# Side-chain swaps in a minibinder against ribosomal RNA small subunit methyltransferase H

The starting design is a 64-residue minibinder that lays its third helix, and the loop before it, across a mostly helical surface of bacterial ribosomal RNA small subunit methyltransferase H. All structures and outcomes here come from a computer model, with nothing measured at the bench.

Target sequence: MIFHQPALLKETIDFLKVEPGQIFIDTTLGGGGHAQEIIRRGGLVIGIDQDPEALVRAQKKLRSACPVVLSDKQRTTINQTSGFNQKPFCLVEDNFANLTEITQKLKIAKVAGILFDLGTSYHQLTSNQRGFSFESDQLDMRMSPKLEVTAADLVAALSEKELSQIFTKFSQEEKAKSIARAIVKERKIAPIRSGKRLAKIVSKATGKRKGKIHPATKVFQALRIAVNDELGNLEKGLRQAVPLLDQNGRLAIISFHEGEDRLVKNFFCQQEKEKKLTIITKKPIVPKKKEIEKNPRSRSAKLRVAQKRL

Starting binder: MDLKEWLKSLSSEEKEELRRRFFEEFDEGFDPDAFGDDSEAFFYWRYILFLAREYVRAKRKEER

The two are predicted to dock like this:
Amino acid sequence: MIFHQPALLKETIDFLKVEPGQIFIDTTLGGGGHAQEIIRRGGLVIGIDQDPEALVRAQKKLRSACPVVLSDKQRTTINQTSGFNQKPFCLVEDNFANLTEITQKLKIAKVAGILFDLGTSYHQLTSNQRGFSFESDQLDMRMSPKLEVTAADLVAALSEKELSQIFTKFSQEEKAKSIARAIVKERKIAPIRSGKRLAKIVSKATGKRKGKIHPATKVFQALRIAVNDELGNLEKGLRQAVPLLDQNGRLAIISFHEGEDRLVKNFFCQQEKEKKLTIITKKPIVPKKKEIEKNPRSRSAKLRVAQKRL
Amino acid sequence: MDLKEWLKSLSSEEKEELRRRFFEEFDEGFDPDAFGDDSEAFFYWRYILFLAREYVRAKRKEER
């Protein structure tokens, strides 16, 4: 079994300040690691994920890990809140860009904390079947089957300039122009419809790339962000999250690349200027060397936390 | 044919309809200050992704 644990798990849940009977939203449920810890500390979780496969795994984990005896405060909240159905968790298949609608359907006005772990579903669930890998026979990258545009569609449709801009903006790819030119050239010969073919095109176009990462890593990251509208959805989710926080409620975000971190940093700064949030983490929390050794995917993780002001 | 060529092939009425549908989907609560120096880029890419979706829909309709 591949060991998979959320990056910065202890730090994140410590910063959320879980008290028994409080409701938390895990907007990126994934395998349920954060949700499990919130519940262990006496909280209740609304778990959201747009990937139905993640929801199946999380439900299995949380059902087996739920405490046999719930606290009085957990039982009180469960009895007063539709959707929990005698369990300390409620799982929703949706995009966190729809937080307002989700909570309205659940008839929940306020929560004690909201968590975004932007690496949970994507980094932990990458597989050859969904077109996320360099070895895939598909070029899909959709995190939800409800999305209409695949990575293959983008690679076929976008101009050389647009492809170059995506690679530069979403993943800081230094050879974006060369790669975009190669893609446009190759797609005129035959459609680019597999991760394997795309990875080969990118590797050839980058030439002598020295380093520990695969030559196509940044291109695949950029296409994933574009396919899923990841930054647009994050912005919408953050805006909807702030009104949902109770007094002194906390918003915690774990980002995994510069685009995510910059968006969260700017959002927190603007909300503090507007006196809606107080920034708790002046510098982002990063994993210690020991955690990175156990979980290399945590290397890029940055945790930022802010608290609702009145 | 790529997205840019497809867009040039549309009538003025078709382009206006696409703009109208984009603004129906686009969240009017968009806060450019949340993106800092990147605000224009995020708006632009939301629009490009919308157009790509419409292009894919149009191509699939032709293949039927």

At one end of the interface, binder F35 rests on target E235 and L263, and binder D38 forms a salt bridge with target R262. In the middle, binder F42 meets target L231 and L263, while binder W45 lies against target Q165, I166 and F170. At the far end, binder R57 and R60 pair with target E148 and D153. This design is the first running best.

## Round 1: A34H and R60I

Together, A34H and R60I are predicted to be harmful. Binder R60, late in the third helix, has a salt bridge to target D153 and a hydrogen bond to the backbone of target E148; an isoleucine side chain can make neither. In the loop, histidine loses alanine's light contacts, and the whole binder shifts. The lost polar bonds are a plausible cause, though either swap could contribute. Neither is kept.

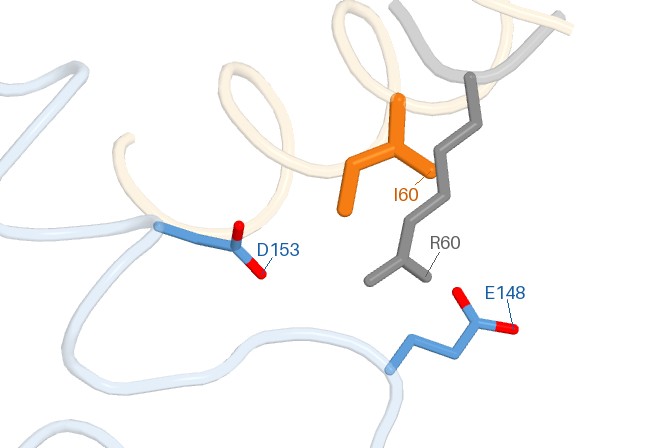
R60I, with the old side chain in gray, the new one in orange, and target E148 and D153 in blue. The close-ups each come from a single predicted structure, whose polar contacts are dashed; a bond that most other predictions lack is treated as absent in the text.

## Round 2: Y55F

Y55F is predicted to be harmless, but no improvement. Either ring at this third-helix position rests against target A157, which suggests that the tyrosine hydroxyl adds little. The starting design remains the running best.

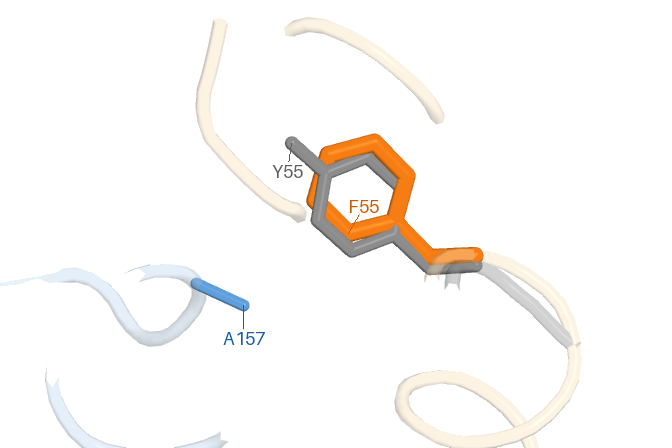
Y55F beside target A157.

## Round 3: A41F

With A41F, the design is more likely to bind, by the model. Alanine, early in the third helix, has no lasting contact with the target, whereas phenylalanine reaches target Q165, I166, K169 and F170. The ring probably helps by covering nonpolar surface that a methyl group cannot reach. Nearby, binder D38 gains a salt bridge to target K169, although binder R60 loses its bridge to target D153. A41F is carried forward.

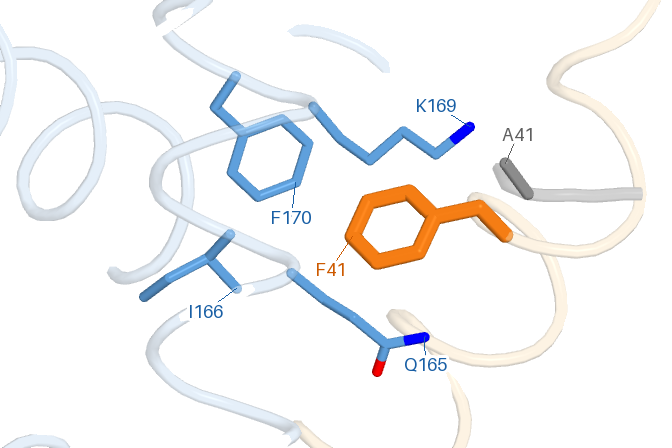
A41F with target Q165, I166, K169 and F170.

## Round 4: R53K and R57H

The pair R53K and R57H is computed to be unfavorable. Both sit in the third helix, facing a target loop. Lysine at 53 preserves a salt bridge to target E148 but loses contact with target V149. Histidine at 57, shorter and mostly uncharged, gives up that position's bridge to target E148. The binder also shifts, and its distant F35 leaves target E235 and L263, so the cost may extend beyond the swapped sites. Both swaps are dropped.

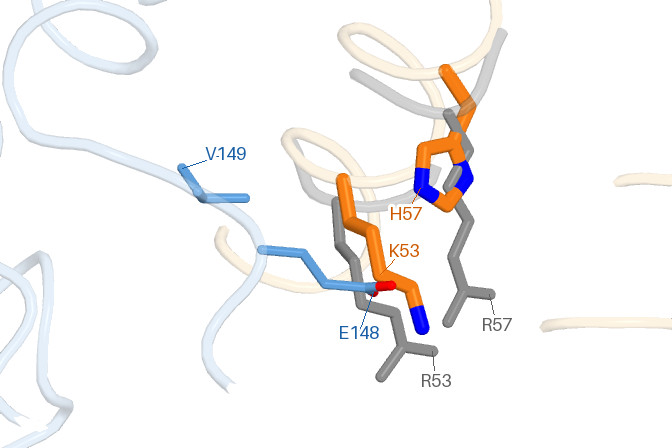
R53K and R57H near target E148 and V149.

## Round 5: D2T and V56L

D2T with V56L is predicted to be helpful. In the third helix, leucine retains valine's contact with target D153 and extends to target V149, a suitable nonpolar partner. Near the binder's N terminus, threonine only brushes target A157 and R187, where aspartate rests against the former. Leucine's reach may explain the gain, but the two effects cannot be separated. Both swaps join the running best.

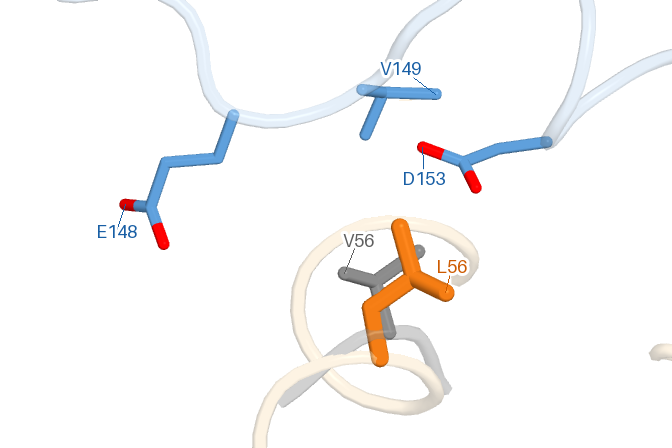
V56L with target E148, V149 and D153.

## Round 6: A34L and R53K

A34L and R53K leave the design less likely to bind, by the model. The binder's loop alanine lies against target E235, but the bulkier leucine finds no stable partner. Binder F35 also loses target E235 and L263, and binder D38 loses its bridge to target K169. Lysine at 53 touches target E148 much as arginine does. A disturbed loop is one possible cause, although the contacts do not settle which swap matters. Neither is retained.

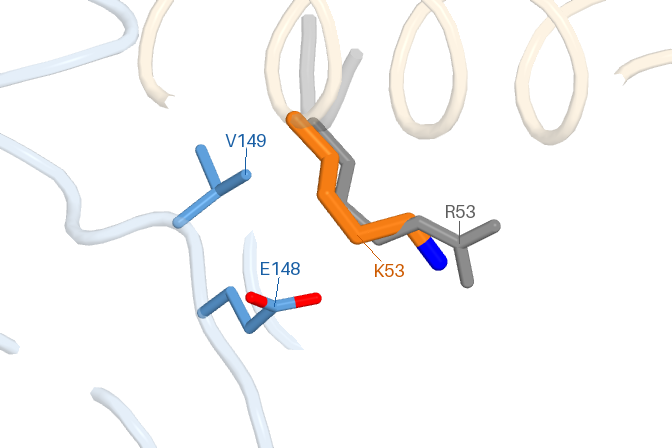
R53K beside target E148 and V149.

## Round 7: E28K and F35E

The loop swaps E28K and F35E are predicted to be tolerated, with little net change. Lysine at 28 loses faint contacts with target K236 and R239. Glutamate at 35 gives up the ring's packing against target L231, E235 and L263, while binder S39 gains a hydrogen bond to target E235. Losing a well-placed ring at no apparent cost suggests that this loop has more than one workable arrangement. The running best stands.

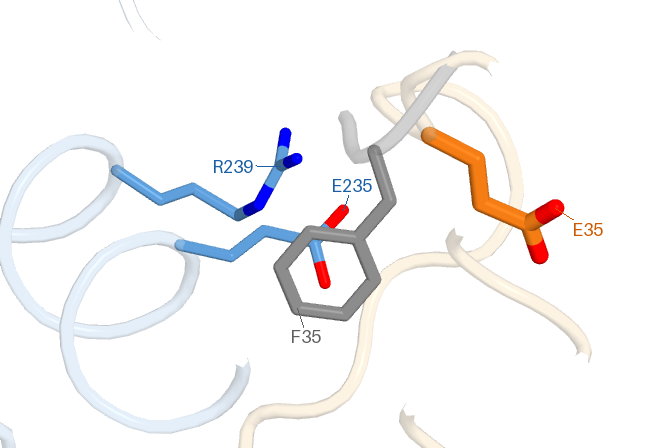
F35E near target E235 and R239, with the old binder superimposed on the new pose.

## Round 8: A34L and G36M

Combining A34L with G36M is computed to be neutral. Neither enlarged loop residue holds a contact with the target. Binder F35 again leaves target E235 and L263, but binder F42 and F43 now meet target E235, perhaps compensating. A34L is therefore not always costly, which casts some suspicion on R53K in round 6. Neither swap is carried forward.

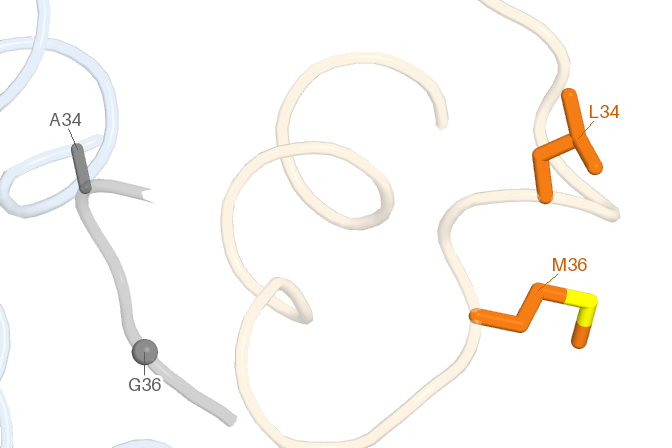
A34L and G36M, with the old binder superimposed on the new pose and no target residue near enough to draw.

## Round 9: F42E and L49V

F42E with L49V is predicted to be severely damaging. Binder F42 lies against target F170 and L231, at the center of the interface. Glutamate trades that packing for a salt bridge to target K169. Two helical turns along, valine keeps target V149 but exchanges target D229 for A226, and the binder shifts. Putting a charge on a hydrophobic patch is the likeliest problem, though L49V may share the blame. Both are discarded.

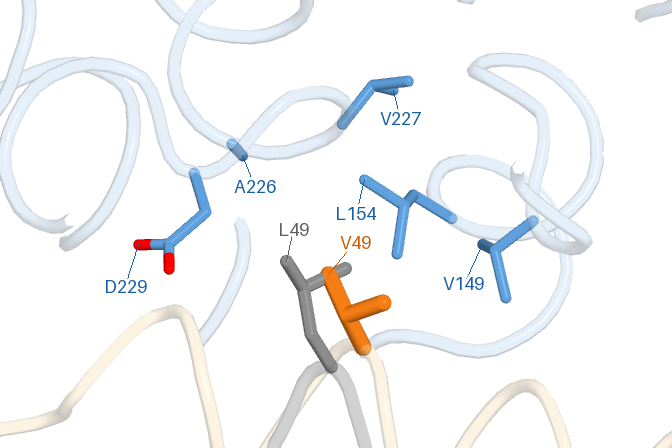
L49V among target V149, L154, A226, V227 and D229.

## Round 10: F41A

The reversal F41A is computed to be strongly unfavorable. Removing the ring removes this position's contacts with target Q165, I166, K169 and F170, and little else changes. Because this swap comes alone, as its opposite does in round 3, it is good evidence that the prediction depends on the ring. The running best keeps F41.

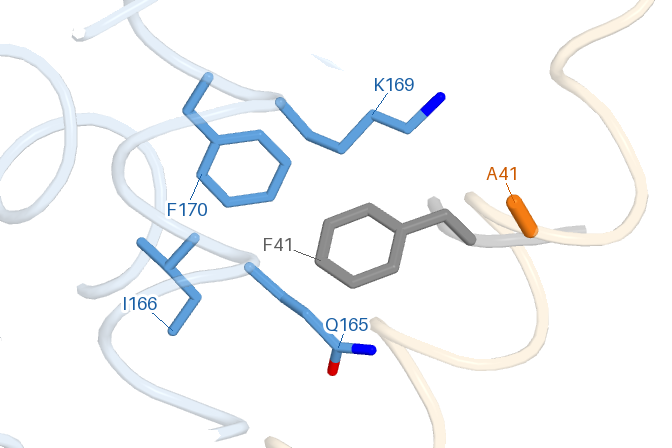
F41A with target Q165, I166, K169 and F170.

## Round 11: L3F

After L3F, the design is about as likely to bind as before, by the model. Both side chains, in the first helix, rest on target A157, although the backbone hydrogen bond to that residue disappears with phenylalanine. The extra bulk finds no new partner, and leucine stays.

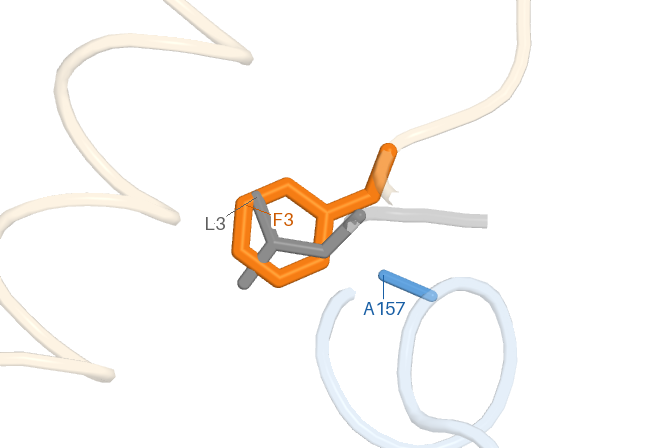
L3F beside target A157.

## Round 12: K4E and F42I

K4E and F42I together are predicted to be advantageous. Isoleucine at 42 keeps target L231 and exchanges target F170 for L263. Around it, binder F35 gains target L234 and L238, and binder D38 settles against target L263. A smaller, branched hydrophobic residue may let this region fit more closely. Glutamate at 4, in the first helix, only grazes target S159 where lysine has no lasting contact, but its contribution cannot be excluded. Both swaps enter the running best.

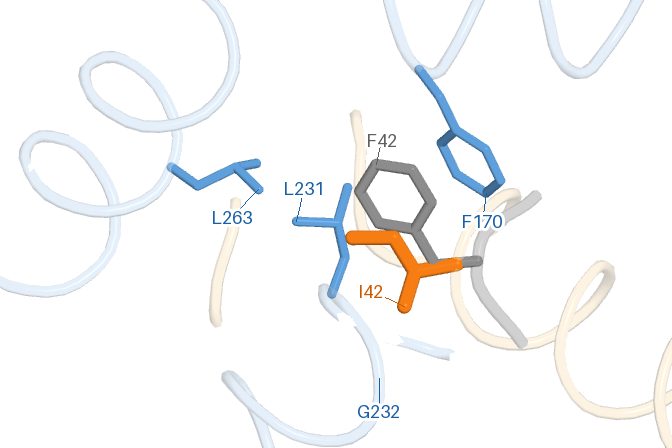
F42I among target F170, L231, G232 and L263.

## Round 13: I42Y and W45Y

With I42Y and W45Y, the design is far less likely to bind, by the model. Tyrosine at 42 regains target F170 but loses target L263, and brings a hydroxyl to a nonpolar patch. Tyrosine at 45 preserves much of tryptophan's packing and its hydrogen bond to the backbone of target A226, yet no longer reaches target L154 and L158. Poorer hydrophobic fit at either site could explain the result. Neither swap is kept.

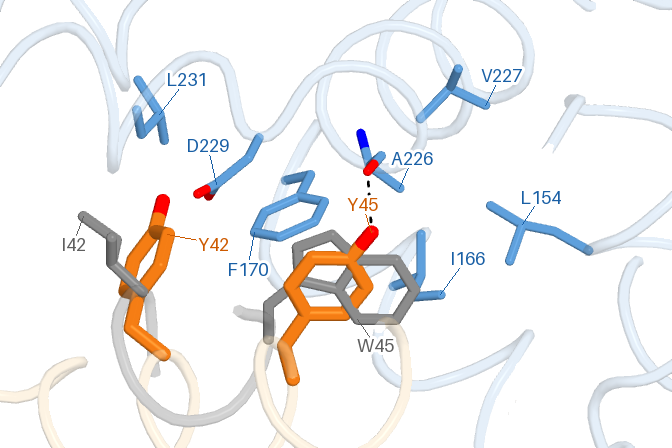
W45Y and I42Y with target L154, I166, F170, A226 and L231 among the surrounding residues.

## Round 14: S12R and Y55F

S12R plus Y55F is predicted to be harmless, without a gain. Position 12, in the binder's second helix, makes no stable target contact as either serine or arginine. Phenylalanine at 55 again matches tyrosine against target A157. The running best is unchanged.

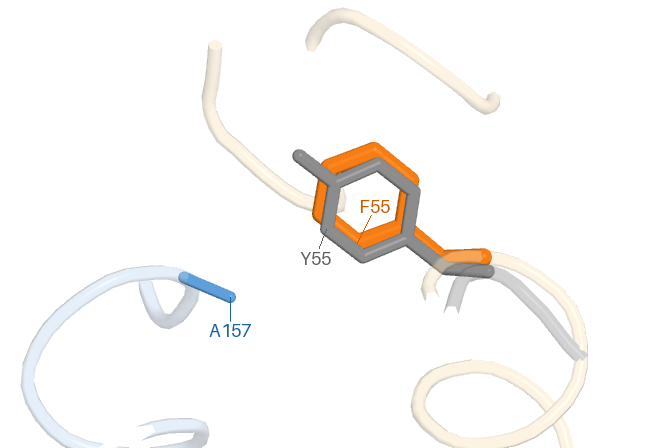
Y55F next to target A157.

## Round 15: L56K and R57H

L56K and R57H are predicted to be tolerated, leaving the design about level. Lysine loses target V149 but forms a salt bridge with target D153 and a hydrogen bond to the backbone of target E148. Histidine replaces arginine's bridge to target E148 with a hydrogen bond, and binder R60 loses its own bridge there. Gains and losses on this acidic patch appear to balance, and neither swap is adopted.

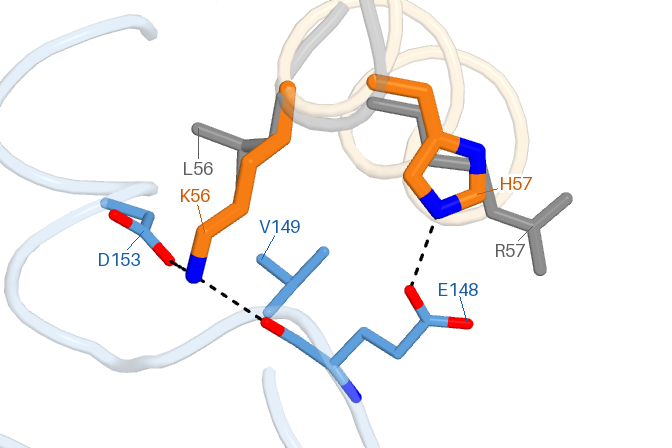
L56K and R57H with target E148, V149 and D153.

## The final design

The overall best is the design from round 12, carrying D2T, K4E, A41F, F42I and V56L. By the model, it is far more likely to bind than the starting design, and its interface is predicted with confidence.

Final binder: MTLEEWLKSLSSEEKEELRRRFFEEFDEGFDPDAFGDDSEFIFYWRYILFLAREYLRAKRKEER

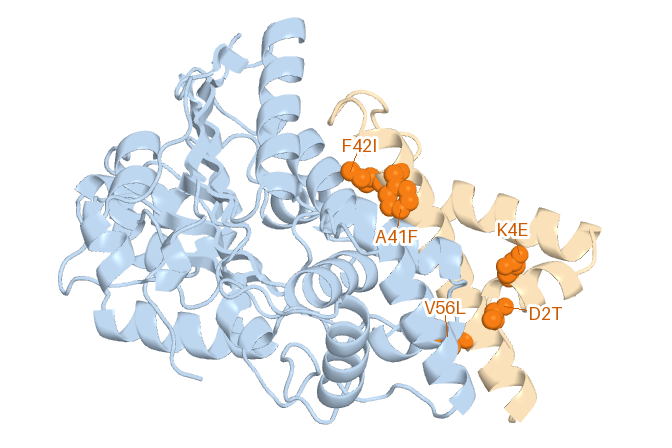
The final complex, with the target in pale blue, the binder in pale orange, and side chains that differ from the start as orange spheres.

## What this target wants from a binder

The predictions favor a hydrophobic center on the binder's third helix. The clearest case is phenylalanine at 41, covering target Q165, I166, K169 and F170. Paired swaps also point, less directly, to isoleucine at 42 against target L231 and L263, and to tryptophan at 45 reaching target L154 and L158.

Around that center, the favored design matches charges: binder D38 with target R262, binder R46 with target D229, and binder R57 and R60 with target E148. Leucine at binder position 56 reaches target V149, though lysine is tolerated there alongside R57H. Binder F35 packs broadly in the final model, but is replaceable in an earlier design, and binder positions 3 and 55 accept phenylalanine without benefit.

The predictions argue most firmly against shrinking binder F41 to alanine. With the caution that paired swaps require, they also disfavor a charge or hydroxyl at 42, a smaller ring at 45, lysine at 53 and isoleucine at 60.